The target is a winged helix-turn-helix transcriptional regulator.

Target sequence: MVDRLANQVDKEARDLAVLRAVVAEGPIGIVRLSDRTDLPEHKVRYSLRMLENDGLVQPTPSGAVPADDIEDQVAAIDDGIDRLIDRIRSMQDVL

Starting nanobody, numbered sequentially along the chain: QVQLQESGGGLVQAGGSLRLSCAAAGRTLILYDVGWFRQAPGKEREFVGTMEFLGRSTYYADSVKGRFIISRDNAKNTVYLQMNSLKPEDTAVYYCAAIHFLSVKAGEYDYWGQGTQVTVSS

The two are predicted to dock like this:
Amino acid sequence: MVDRLANQVDKEARDLAVLRAVVAEGPIGIVRLSDRTDLPEHKVRYSLRMLENDGLVQPTPSGAVPADDIEDQVAAIDDGIDRLIDRIRSMQDVL
Amino acid sequence: QVQLQESGGGLVQAGGSLRLSCAAAGRTLILYDVGWFRQAPGKEREFVGTMEFLGRSTYYADSVKGRFIISRDNAKNTVYLQMNSLKPEDTAVYYCAAIHFLSVKAGEYDYWGQGTQVTVSS
């Protein structure tokens, strides 16, 4: 159970690292993202799929770009991380 | 909004060490790049070092590389600058600054502390 939670945190951290690279250098493809994030290409591809599903990036013929409303989503990302931290702390209190 | 407060400055002899703190309120710094800057009297503010969001990487000016170390304590929402082997030319007001990792204004920091004085005597 603790190992599954740690794995989920690692996945979120990878998604955020990919997102930063897309915001900083987009349009950007998988090979360059792999280089910028020091992640294998298959993990970059998975992260881009998750970010697209969340509405944070969009595919284009030249590579991934940030969603048009990325600045509006900054507060939502921050709030999501705060809620995640609070939920984890609540589990610690039960233990 | 993020509010930053530096502390830990003071007077120290050359060769000594100090640790500066940058405590944040309003938001956790975990999703922010946090930089340290310094300004000596009559000089331009200069870059000292930065820690990327999530603590992914640290980067230092050549003048401090190997002597200064940035770290953080997420439980206290605080970023530190450990300054070792201090020299008189390190004398300055030290500032911490933060910018959200999704900012489109590359190279600029949005939030600044008010600074803490570090004085290194001969």

All structures and effects here come from computation, and none has been confirmed by experiment.

How does F53M in the nanobody look for binding?

Prediction: Poor; binding deteriorates relative to the starting design, which stays the template for the next mutant. In CDR2, F53 rests against target L16, A17 and R20. With a flexible methionine replacing the flat ring, the binder cannot be placed reliably, suggesting that the ring helps seat this loop.

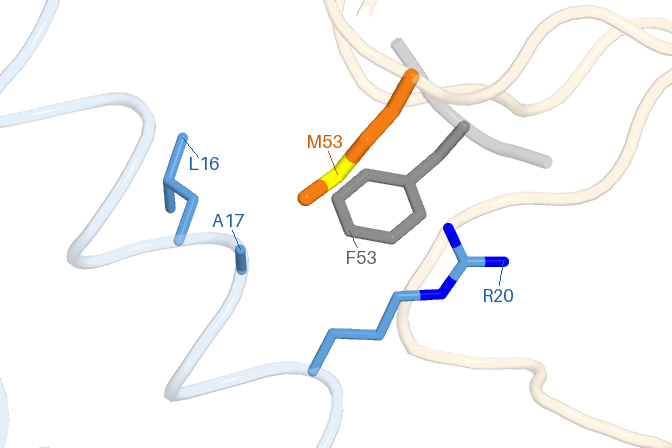
F53M beside target L16, A17 and R20, with the old side chain gray, the new one orange and target residues blue. In every panel, a dashed line is a polar contact in that particular model; some don't hold up in repeat predictions, and the text doesn't count them.

After I30L/F53I, does binding to the target go down?

Prediction: Yes, it goes down, and the template is kept. I30 in CDR1 only grazes target I81, while F53 covers target L16, A17 and R20. The mutant's position is uncertain. Losing the ring is the likelier cause, though neither replacement is tested alone.

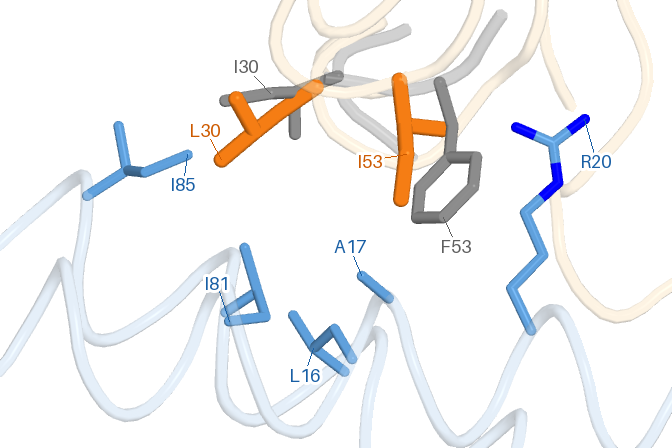
F53I and I30L with target L16, A17, R20, I81 and I85.

Does L31N/F101Y/S103I bind less or more avidly than the template?

Prediction: Less avidly, so it is set aside. L31 in CDR1 touches target I81. In CDR3, F101 lies against target L16 and R20, and S103 has no lasting partner. No dependable complex emerges, perhaps because an amide and a hydroxyl arrive where nonpolar side chains sat.

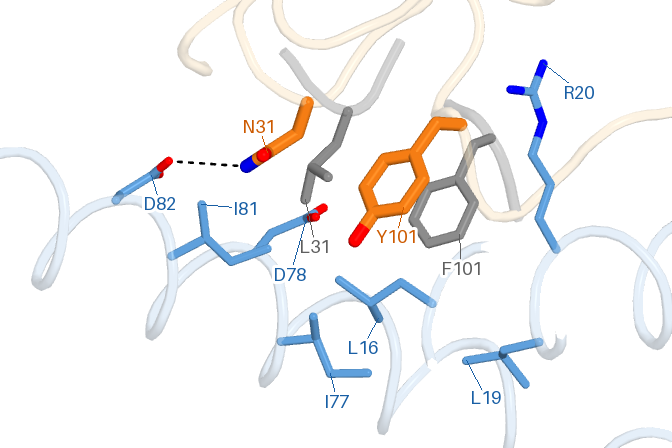
L31N and F101Y with target L16, L19, R20, I77, D78, I81 and D82.

What is the outlook for binding with E52F?

Prediction: Poor; binding weakens and the template stands. E52 in CDR2 has no persistent contact with the target, yet swapping its acid for a ring leaves the binder's placement unclear. The contacts do not explain why.

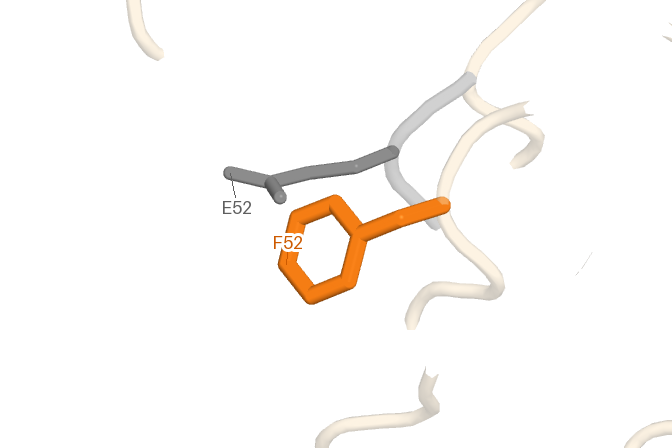
E52F, with no target residue near enough to be drawn.

Does binding fall with L54A/I99R/K105R?

Prediction: No, it rises, and this mutant becomes the template. In CDR2, L54 leans on target A13, which the smaller alanine merely brushes. In CDR3, position 99 goes from having no regular partner to holding a positive charge near target R20, normally a repulsive arrangement. Neither K105 nor R105 engages the target consistently.

Binder L102 gains contact with target R20, while binder R27 loses its salt bridge to target D78 and binder H100 leaves target V74. These shifts offer no clear reason for the gain.

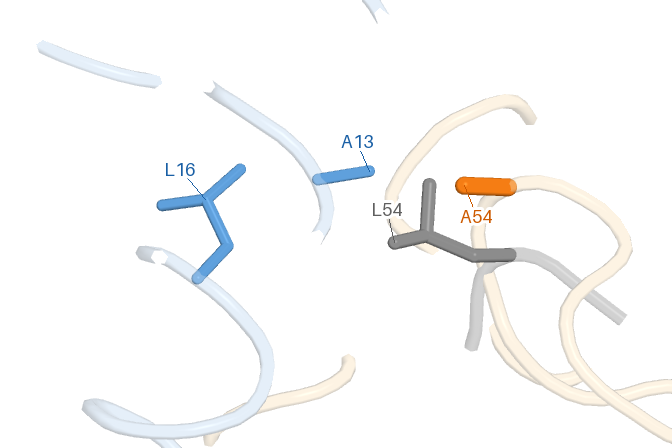
L54A with target A13 and L16.

On this template, does E52F bind less or more avidly?

Prediction: Much less avidly, and it is dropped. Binder E52 now just reaches target R20, but the phenylalanine mutant cannot be positioned with confidence. Removing a negative charge near that arginine may contribute.

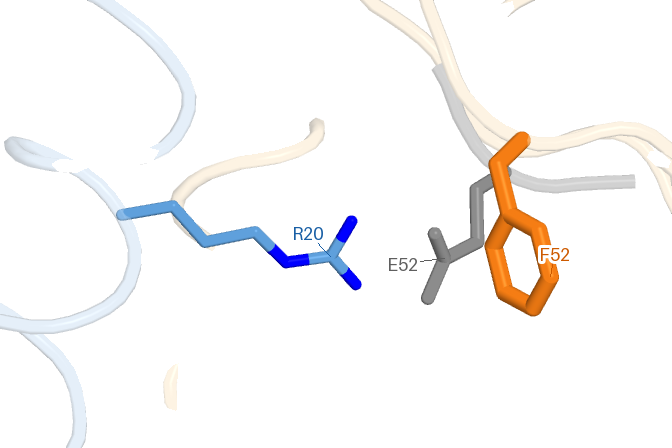
E52F with target R20.

How does F53M look on the same template?

Prediction: Very poor; binding deteriorates sharply and the template is unchanged. Binder F53 still covers target L16, A17 and R20, and methionine again yields no trustworthy arrangement. The ring appears to matter in these surroundings too.

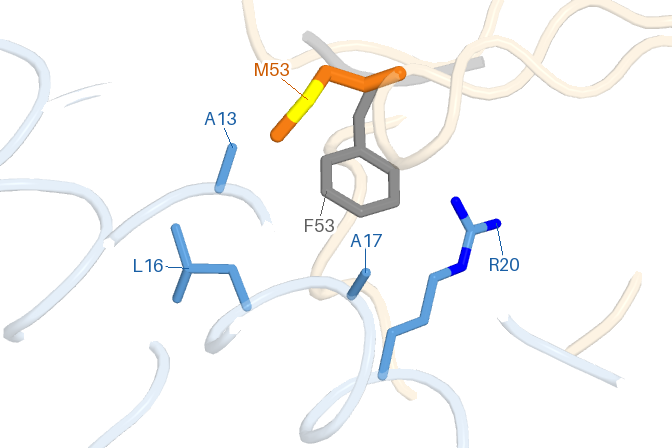
F53M with target A13, L16, A17 and R20.

After E52F/F53M/F101L, does binding go down?

Prediction: No, it goes up greatly, making this the new template. Binder F52 lies against target R20, which E52 only skimmed; a ring can pair well with arginine's flat charged group. M53 keeps target L16 and R20 but gives up A17. Binder F101 touched target L16 and R20, with a backbone hydrogen bond to R20, whereas L101 nestles among target L19, R20, V23 and V74, a largely nonpolar patch suited to leucine.

Elsewhere, binder A54 settles on target A13 and binder V104 on target R20. Binder L102 trades target L19 and R20 for E71, and binder H100 stops pressing on target D78. E52F and F53M each hurt alone, so the replacements seem to depend on one another, perhaps through a joint repacking around target R20. F101L is not tested separately.

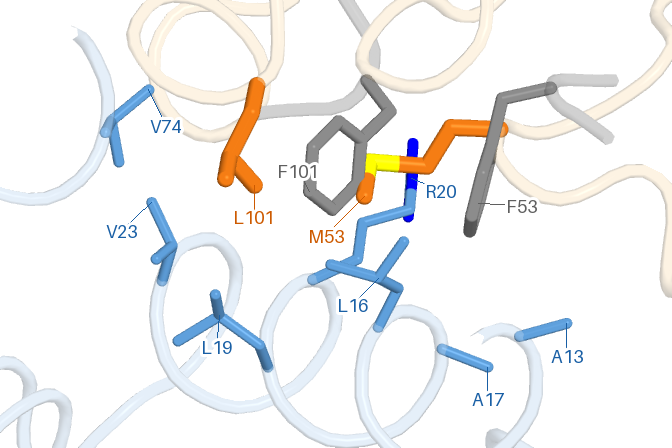
F101L and F53M with target A13, L16, A17, L19, R20, V23 and V74.

Is L31N/M53Y/V104Q a less or more avid binder than the template?

Prediction: Far less avid, and it is not kept. Binder L31 sits among target L16, I77, D78 and I81, binder M53 against target L16 and R20, and binder V104 against target R20, V23 and A24. Each replacement brings a polar group to a mostly nonpolar contact, which may be why no reliable complex is found.

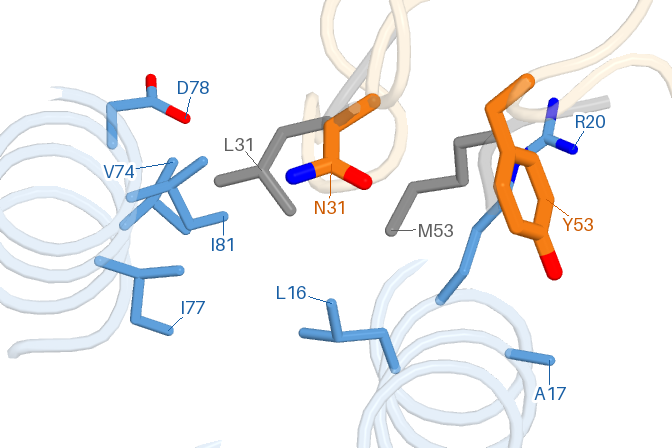
L31N and M53Y with target L16, A17, R20, V74, I77, D78 and I81.

How does R56Y/S57T look for binding?

Prediction: Promising; binding improves, and both CDR2 replacements enter the template. R56 touches target A13 and A17, and Y56 extends that footprint to R14 and L39. S57 has no steady partner, but T57 hydrogen-bonds to the backbone of target R36. Binder A54 also reaches target A17. The broader packing, the hydrogen bond or the removal of positive charge from an arginine-rich area could each help.

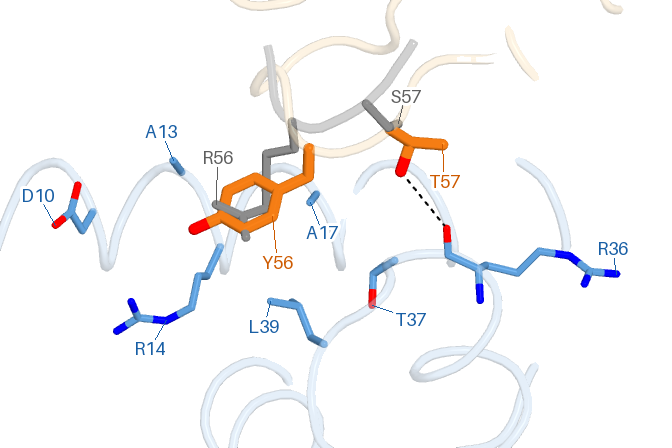
R56Y and S57T with target D10, A13, R14, A17, R36, T37 and L39.

Does L31Y lower binding?

Prediction: Yes, steeply, so leucine stays. Binder L31 fits among target L16, I77, D78 and I81, and with tyrosine the binding arrangement becomes uncertain. Together with the asparagine mutants, this suggests a site suited to a medium-sized nonpolar side chain.

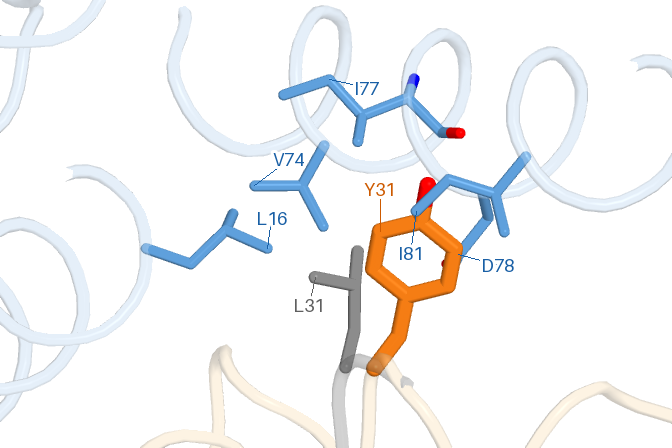
L31Y laid onto the earlier design's pose, with target L16, V74, I77, D78 and I81.

Does T57Q bind less or more avidly than the template?

Prediction: More avidly, and it takes over as the template. Binder Q57 keeps threonine's hydrogen bond to the backbone of target R36. Binder T28 gains target I81, while binder Y56 lets go of target A13, R14 and L39. Glutamine's longer reach might make the bond easier to form, but the contacts do not clearly account for the improvement.

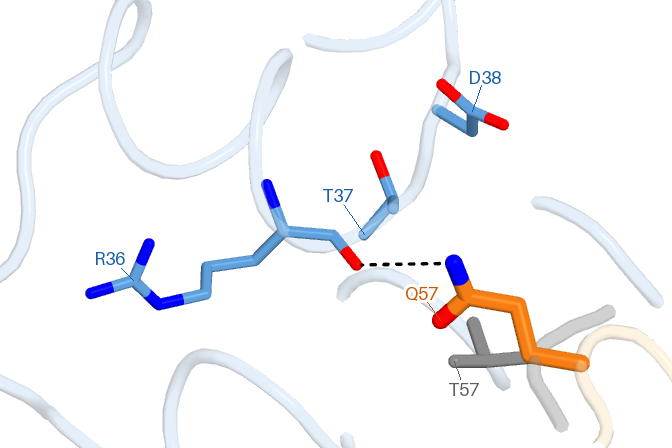
T57Q with target R36, T37 and D38.

What are the prospects for D33E/V104S?

Prediction: Very poor; binding falls a long way and the template is retained. In CDR1, E33 preserves the salt bridge that D33 makes with target R20. Binder S104, however, loses valine's hold on target R20, V23 and A24. Binder M53 comes off target L16 and R20, and binder Q57 loses its hydrogen bond, although binder F52 gains target A17 and binder H100 presses on target D78. Either the longer acid or the small polar serine could be unsettling the interface.

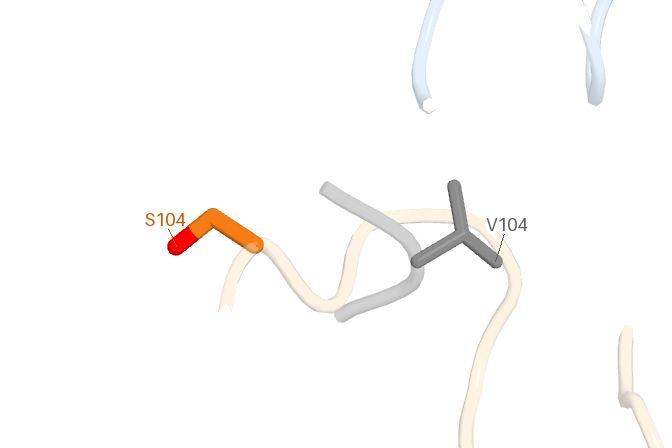
V104S, with the old binder laid onto the new pose and no target residue close enough to be drawn.

After Y56H, does binding decline?

Prediction: Yes, it declines, so tyrosine remains. Binder Y56 rests on target A17, whereas the smaller, more polar histidine finds no lasting contact. A gained contact between binder L31 and target I81 apparently does not compensate.

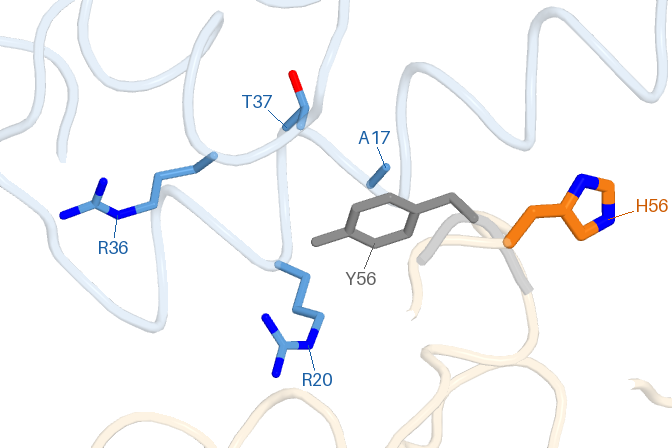
Y56H with target A17, R20, R36 and T37.

Does V104W hold the target less or more avidly than the template?

Prediction: Much less avidly, and valine is kept. Binder V104 tucks against target R20, V23 and A24, but tryptophan makes no stable contact. Neighboring R105 loses both target A24 and a hydrogen bond to the backbone of target G26. Binder T28 also leaves target I85, while binder L31 gains target D78. The bulky ring probably cannot fit where valine does and displaces this part of CDR3.

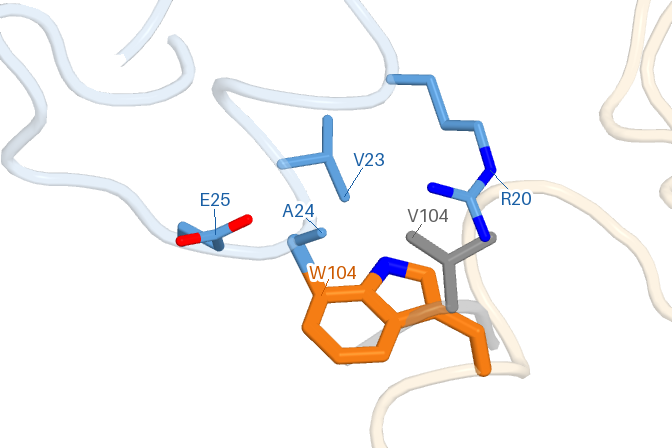
V104W with target R20, V23, A24 and E25.

How does D33G/Q57Y/H100I look for binding?

Prediction: Very poor; binding deteriorates badly and the template holds. In the template, binder D33 forms a salt bridge with target R20, binder Q57 bonds to the backbone of target R36, and binder H100 hydrogen-bonds to target D78. The mutant has no well-defined placement. Removing these polar side chains is a plausible cause, though their separate roles are unresolved.

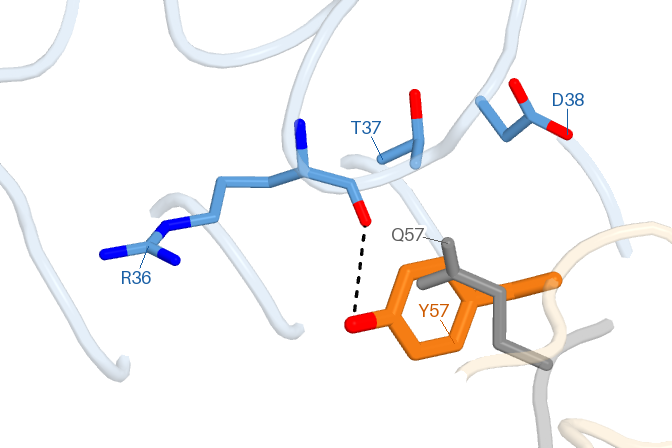
Q57Y with target R36, T37 and D38.

Does binding go down with F52D/R99I/L101F?

Prediction: Yes, by a wide margin, and the mutant is discarded. It removes the F52 ring from target R20 and puts a bulkier residue where binder L101 meets target L19, R20, V23 and V74. It also relieves the like-charge approach of binder R99 to target R20, yet no convincing complex results. The lost packing may outweigh any benefit in charge.

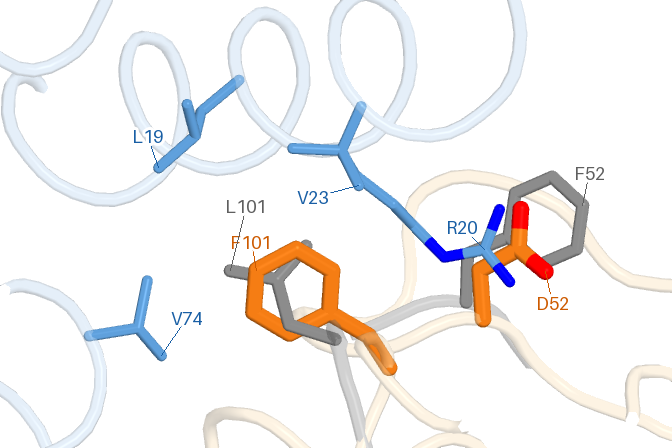
L101F and F52D with target L19, R20, V23 and V74.

Which design comes out best?

The template reached with T57Q is predicted to bind far better than the start, with a confidently modelled interface. It carries E52F/F53M/L54A/R56Y/S57Q/I99R/F101L/K105R.

Its sequence: QVQLQESGGGLVQAGGSLRLSCAAAGRTLILYDVGWFRQAPGKEREFVGTMFMAGYQTYYADSVKGRFIISRDNAKNTVYLQMNSLKPEDTAVYYCAARHLLSVRAGEYDYWGQGTQVTVSS

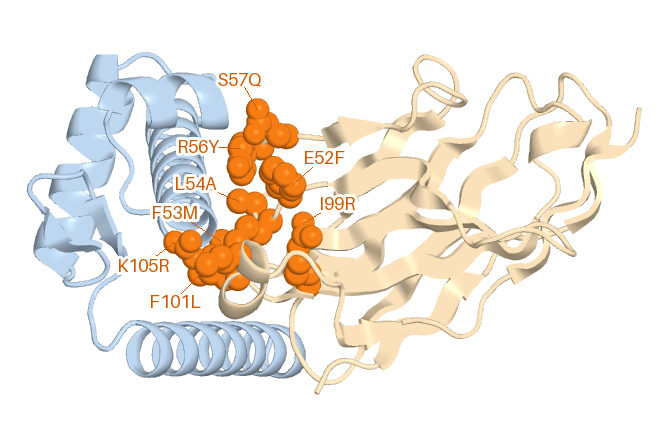
The whole final complex, with the target pale blue, the binder pale orange and side chains that differ from the start as orange spheres.

What does this target want from a binder?

The predictions favor surrounding target R20 with an acid at binder position 33, a ring at 52, methionine at 53, leucine at 101 and valine at 104. F52, M53 and L101 are favored as a set. Nonpolar patches on the target's helices suit aliphatic side chains: binder L31 at target I77, binder L101 and V104 around target V23, and binder L102 at target I70 and V74. Tyrosine is preferred to histidine at binder position 56, beside target A17.

Polar contacts complete the modelled interface. Binder R27 pairs with target D78, D79 and D82, binder H100 bonds to target D78, and binder Q57 and R105 reach the target backbone at R36 and G26, respectively.

The predictions argue against large rings at binder positions 31 and 104, and against introducing F52 or M53 alone. Mutants that make 31 or 104 polar, or strip several polar contacts, also fare poorly, though that evidence comes from combined replacements.